Mutating a nanobody against S-adenosylmethionine decarboxylase

The target is S-adenosylmethionine decarboxylase from a Paracoccaceae bacterium.

Target sequence: MHSHILLKATLDASNPLLTNTVFGSSFLIEWIRMNGMNIIGKPVMHKFETQKDCVNKPGGISGIALLCESHVSIHTYPEIQTIYADMFSCKILDKEKNLSFIKRYEPKSMDFDLIFRN

Starting nanobody, numbered sequentially along its chain: DVQLVESGGGLVNPGGSLRLSCAASGRTSSDDVKGWFRQAPGKEREFVVAINWEDIVFDAVSLEGRFTISRDNAKNTVYLQINSLRPEDTAVYYCASLTRAETSLLWKPKYYDYWGQGTLVTVSS

Structure prediction before any mutation:
């Protein structure tokens, strides 16, 4: 059985998670570690600086991290102050523990789903 | 308790450079975050840059890479190198320490446990 967390959240416009790859990388690492998991290597991060990168993400970031049998990702959209993130895990994840972690980023709104996949 | 003492502020011409120092003493921790903030007249304290125990640097994107943090663990000191100084960089610069480092909080002044008294940087024409 695998767990999948699906997250959409809006943040304060000044929150550096929206635009800064170092904050994004640390978000992924810390989210993994709070669930008792270990990352393989480093997160792969990209900053979208120009219109040539992607149509809808100027200034945003994307990142993904690998675990043994899992992944964690983030995509941000600064113009609408929104992040999309997911965690796919071979472990049974704790909903309240993961909600508490996300709430430390003080989201203005949040859609959080935990799905078990057979 | 931790004590933080900033130094290196002063009057500089536009385009110049300064190096600020922050000496830490007292009950220090190897897993703290050290940060630099600044406060211009009539403004709130603003995040500049921070460094964690793994030497990972977190900076404010709006500063265009002109601000560089480093540290010397043997001297228990962090430094802020400021290059290409502009009049809008005029502010009191504060060193701060966050004992339980979480990236979600390190850009907000209210979560830092200890603060120095500040050092004034004035950029004039």
């Amino acid at each position: 059985m695998h767990s999948h967390i699906l997250l959409k959240a809006t943040l304060d416009a000044s929150n550096p998670l929206l635009t800064n790859t170092v904050f994004g990388s640390s978000f992924l690492i810390e989210w993994i570690r709070m669930n008792g998991m270990n990352i393989i290597g480093k997160p792969v991060m990209h900053k979208f600086e120009t219109q040539k990168d992607c149509v809808n993400k100027p200034g945003g970031i994307s990142g993904i991290a690998l675990l043994c049998e899992s992944h964690v990702s983030i995509h941000t959209y600064p113009e609408i102050q929104t992040i999309y993130a997911d965690m796919f895990s071979c472990k049974i994840l704790d909903k309240e523990k993961n909600l508490s972690f996300i709430k430390r980023y003080e989201p203005k709104s949040m859609d959080f789903d935990l799905i078990f996949r057979n | 308790d931790v004590q933080l003492v900033e130094s290196g502020g002063g009057l500089v011409n536009p385009g110049g450079s300064l190096r600020l120092s922050c000496a830490a003493s007292g009950r220090t921790s190897s897993d703290d975050v050290k940060g630099w903030f600044r406060q211009a007249p009539g403004k709130e304290r603003e995040f500049v840059v921070a460094i964690n125990w793994e030497d990972i640097v977190f900076d404010a994107v709006s500063l265009e890479g002109r601000f560089t943090i480093s540290r010397d663990n043997a001297k228990n000191t962090v430094y802020l190198q400021i290059n290409s100084l502009r009049p809008e960089d005029t502010a009191v610069y504060y060193c701060a320490s966050l004992t339980r480092a979480e990236t979600s909080l390190l850009w907000k002044p209210k979560y830092y446990d200890y603060w120095g008294q500040g050092t004034l940087v004035t950029v004039s024409s």

All structures and binding outcomes here are computational predictions, and none has been measured.

What happens when the binder takes V to W at position 57, in CDR2, and W to S at position 107, in CDR3? Predicted affinity is far lower. V57 only grazes the target's V22, whereas W107 lies against target S14, N15, P16 and F23. The variant has no reliable pose. Losing that broad ring is a plausible cause, though either mutation could contribute.

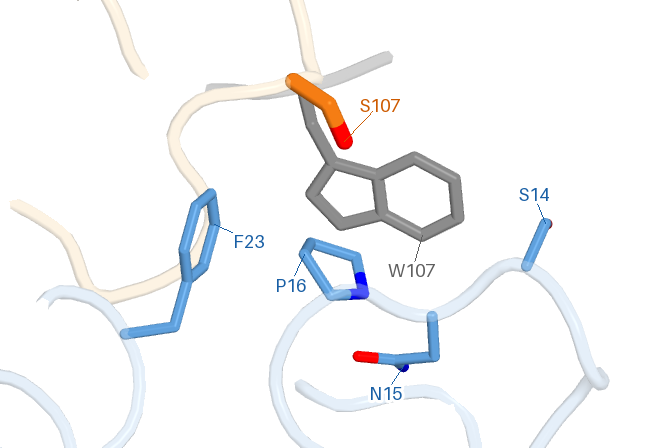
W to S at position 107, with the old side chain gray, the new one orange, and target S14, N15, P16 and F23 blue. Here and below, any dashes link polar atoms that lie close in one sampled model; the text counts only contacts that most of the models share.

How about I to L at position 56 with T to R at position 103? This pair is predicted to be severely damaging. I56 skims target V22, while T103 hydrogen bonds to target E30 through both backbone and side chain. Arginine might complement that glutamate's charge yet be too long to fit, but without a dependable model this remains a guess.

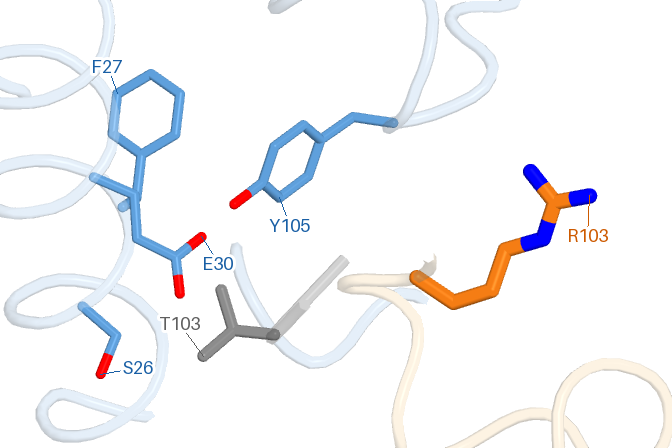
T to R at position 103, overlaid on the earlier pose beside target S26, F27, E30 and Y105.

What do I to F at position 56 and D to H at position 59 do in CDR2? They are predicted to diminish binding sharply. D59 starts with a backbone hydrogen bond to target N20, and the variant cannot be placed with confidence. Either new ring might disturb the loop.

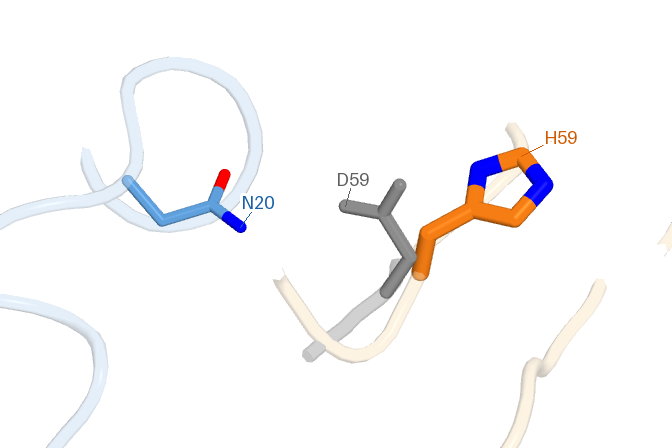
D to H at position 59, with target N20.

And D to P at position 59 with S to G at position 104? These are predicted to be tolerated, ranking about level, so the starting sequence remains the working design. Proline keeps the backbone bond to target N20, suggesting that aspartate's side chain is dispensable. Glycine gives up most of serine's contact with target Y105. Perhaps in compensation, binder E54 gains a salt bridge to target R33 and binder T103 meets target F23.

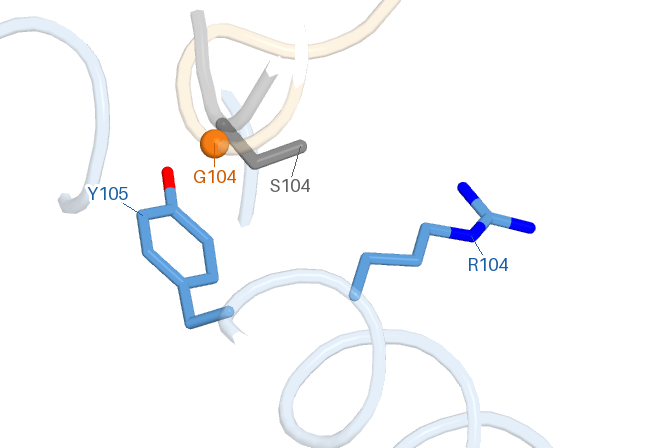
S to G at position 104, with target R104 and Y105.

What does W to M at position 107 do alone? The predicted effect is negative. Methionine still reaches target P16 and F23 but misses S14 and N15. Binder F47 also leaves target F23, although binder V61 and T103 pick up contacts. A flexible hydrophobic chain apparently covers this patch less well than a wide, flat ring.

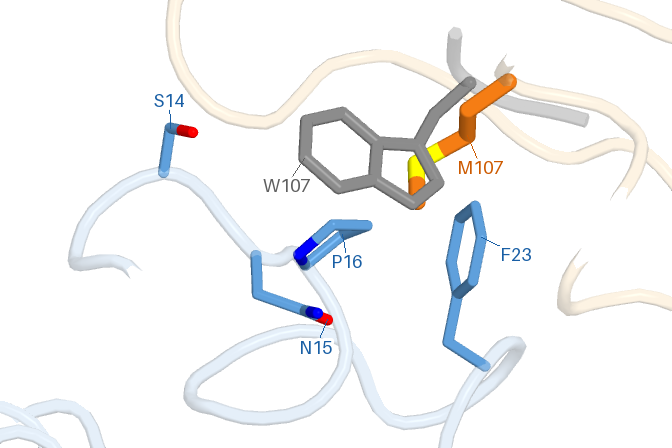
W to M at position 107, with target S14, N15, P16 and F23.

How does T to A at position 103 fare? It is predicted to be advantageous and becomes the working design. Alanine keeps the backbone bond to target E30 and drops the side-chain bond, so the hydroxyl seems unnecessary. Binder E54 gains a salt bridge to target R33, while binder E102 settles against target E30 despite their shared negative charge. A smaller residue may let the loops seat differently.

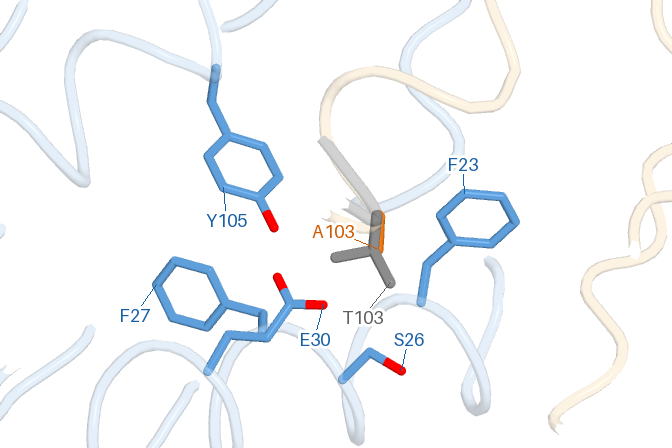
T to A at position 103, with target F23, S26, F27, E30 and Y105.

What follows from F to S at position 58, in CDR2? The variant ranks far lower. Phenylalanine rests on the target's helical residues V22, F23 and S26, and with serine no convincing complex emerges. A small polar group probably leaves this largely hydrophobic surface uncovered.

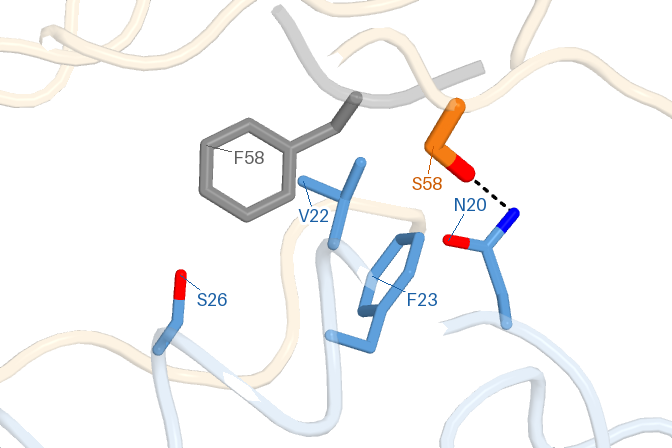
F to S at position 58, with target N20, V22, F23 and S26.

What about F to R at position 58? Predicted affinity is much lower, and the pose is again uncertain. Arginine has the reach that serine lacks, so size alone seems insufficient. Its charged tip is probably a poor partner for target V22 and F23.

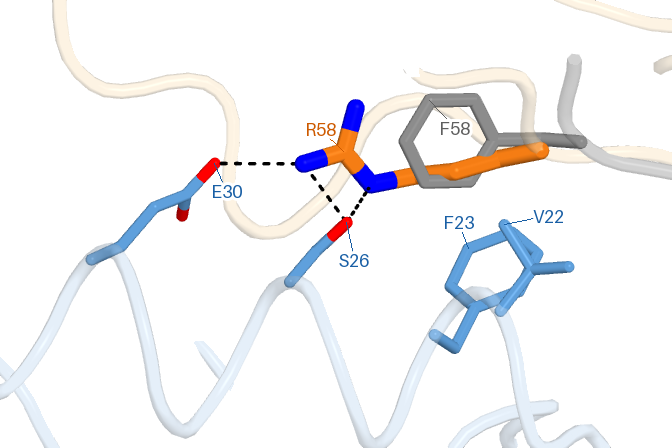
F to R at position 58, with target V22, F23, S26 and E30.

Elsewhere in CDR2, what does E to Y at position 54 do? It is predicted to diminish binding. Glutamate pairs with the target's positively charged R33, whereas neutral tyrosine finds no lasting partner. The missing salt bridge is the simplest explanation.

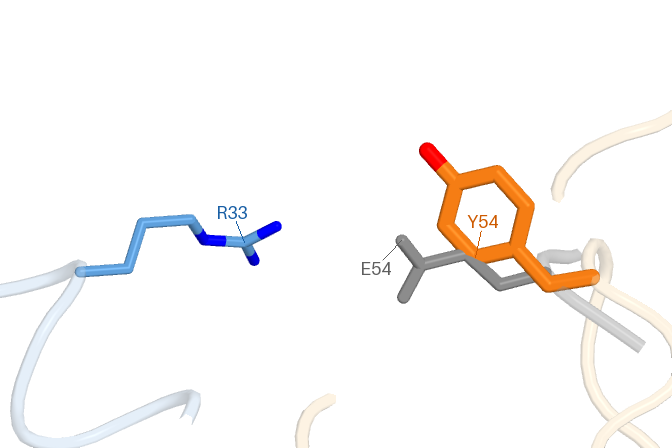
E to Y at position 54, with target R33.

How does CDR3 respond to S to Y at position 104? The predicted effect is negative. Both side chains lie against target R104 and Y105, but the binder loses the bridge from E54 to target R33 and the contact from L106 to target F23. Making room for the ring may shift other parts of the interface.

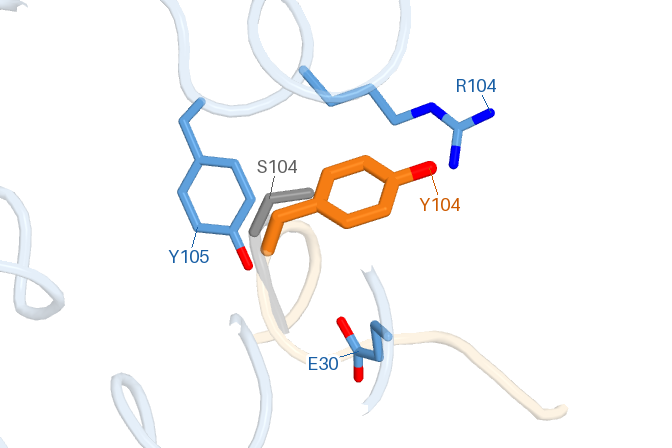
S to Y at position 104, with target E30, R104 and Y105.

Where does F to E at position 58 land? It ranks far below the working design, with no trustworthy pose. Both charges have now fared badly in place of the ring that covers target V22, F23 and S26, which points to a need for nonpolar packing.

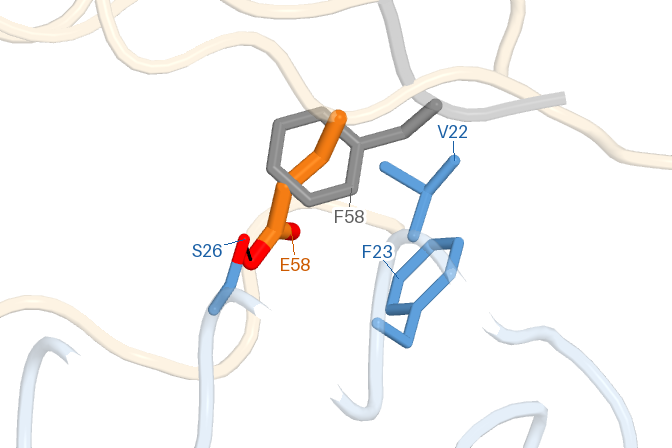
F to E at position 58, with target V22, F23 and S26.

What comes of Y to M at position 111, late in CDR3? Predicted affinity is lower. Tyrosine hydrogen bonds to target E106, while methionine lacks a hydroxyl and makes no persistent contact. Binder L106 also leaves target F23, and contacts around target R104 and Y105 rearrange, so the cost may go beyond one bond.

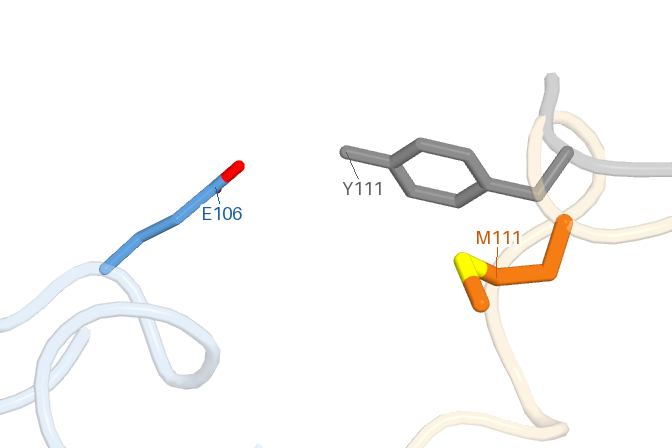
Y to M at position 111, with target E106.

What if S to T at position 104 accompanies L to F at position 106? The pair is predicted to be strongly damaging. Both keep their target partners, R104 and Y105 for threonine and F23 for phenylalanine. However, binder D59 loses its backbone bond to target N20, and binder R100 approaches the similarly charged target R33. Extra bulk at either position might be displacing the binder.

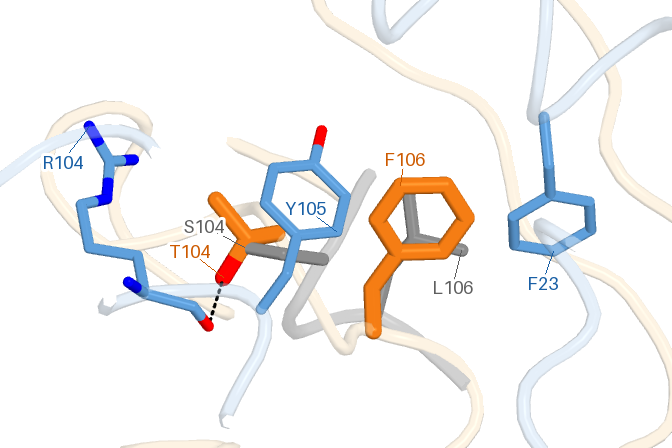
S to T at position 104 and L to F at position 106, with target F23, R104 and Y105.

How do F to Y at position 58 and S to A at position 104 fare together? They are predicted to boost binding, and both join the working design. Tyrosine preserves the ring's contacts with target V22, F23 and S26 and adds a hydrogen bond to S26. Alanine stays snug against target R104 and Y105. The new bond is an appealing explanation, but neither mutation is tested alone.

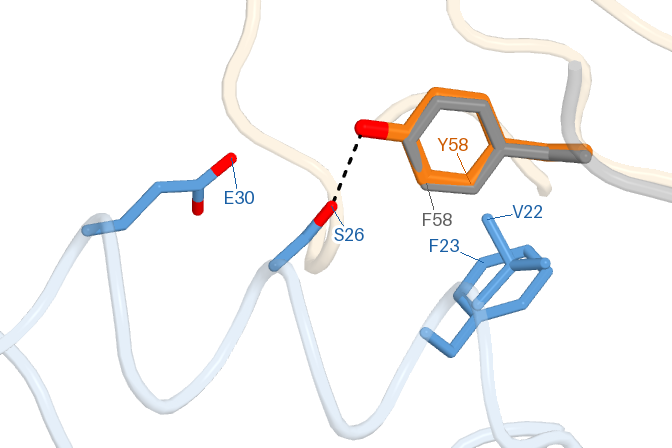
F to Y at position 58, with target V22, F23, S26 and E30.

What about V to I at position 57 with A to L at position 104? The predicted effect is strongly negative. Isoleucine, like valine, only brushes target V22. Leucine keeps target Y105 but trades R104 for S26 and F27, and binder E54 loses its bridge to target R33. This echoes tyrosine at position 104, making bulk there the likelier cause.

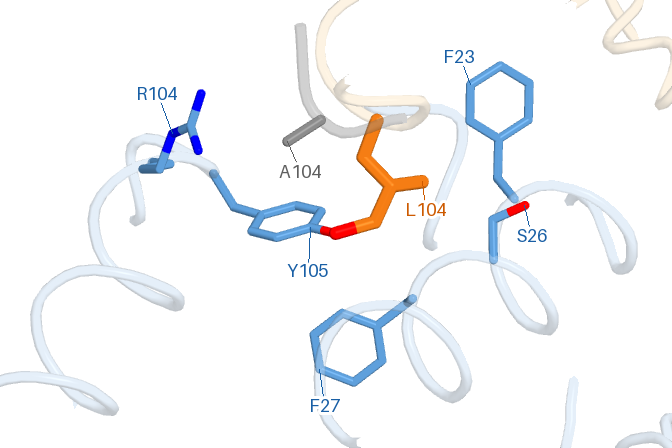
A to L at position 104, with target F23, S26, F27, R104 and Y105.

And W to G at position 53 with V to I at position 57? This variant ranks higher and becomes the working design. Position 53 has no sustained target contact before or after, and position 57 still just skims target V22. Binder E102 eases off the similarly charged target E30, but binder R100 nears target R104, another like-charge pairing. The contacts do not clearly explain the gain.

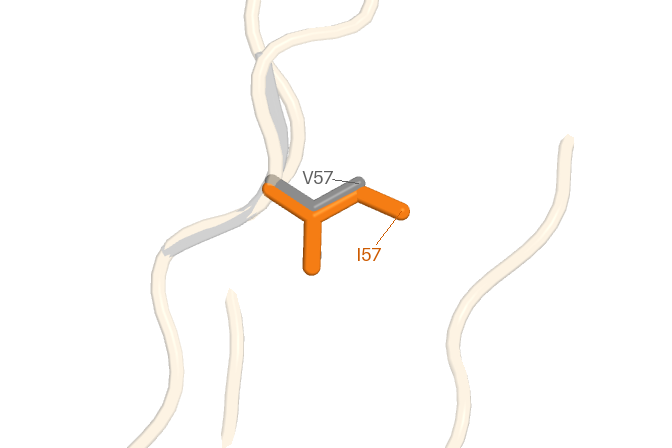
V to I at position 57, with no target residue near enough to draw.

That variant is the best overall, ranking far higher than the start with a confidently modelled interface. It carries W to G at position 53, V to I at position 57, F to Y at position 58, T to A at position 103 and S to A at position 104.

Final sequence: DVQLVESGGGLVNPGGSLRLSCAASGRTSSDDVKGWFRQAPGKEREFVVAINGEDIIYDAVSLEGRFTISRDNAKNTVYLQINSLRPEDTAVYYCASLTRAEAALLWKPKYYDYWGQGTLVTVSS

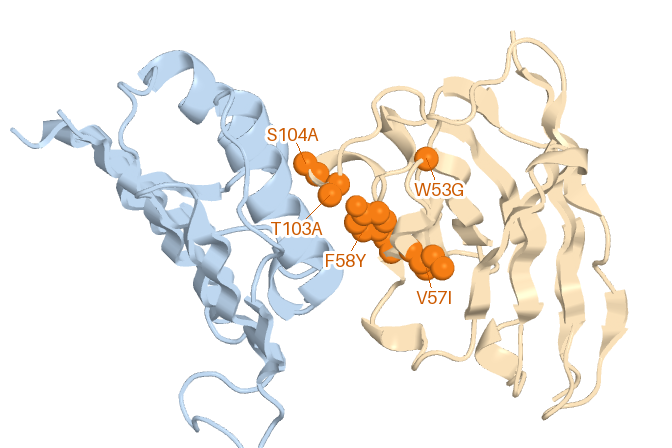
The final complex, with the target pale blue, the binder pale orange and the mutated side chains as orange spheres.

Against this target, the predictions favor a binder that surrounds the target's F23 with aromatic and hydrophobic side chains. That means tyrosine or phenylalanine at position 58 and tryptophan at 107, supported by binder F47 and L106. They also favor small residues at binder positions 103 and 104, both alanine in the best design.

Around that core, the predictions support keeping glutamate at 54 for target R33 and tyrosine at 111 for target E106. The final model also has salt bridges from binder E102 to target R104 and from binder K108 and K110 to target E106, none probed by mutation. Backbone bonds link positions 59 and 103 to target N20 and E30, respectively. The changes to avoid are serine or a charge at 58, a smaller side chain at 107, the loss of polar pairing at 54 or 111, and bulk at 104 and probably 103.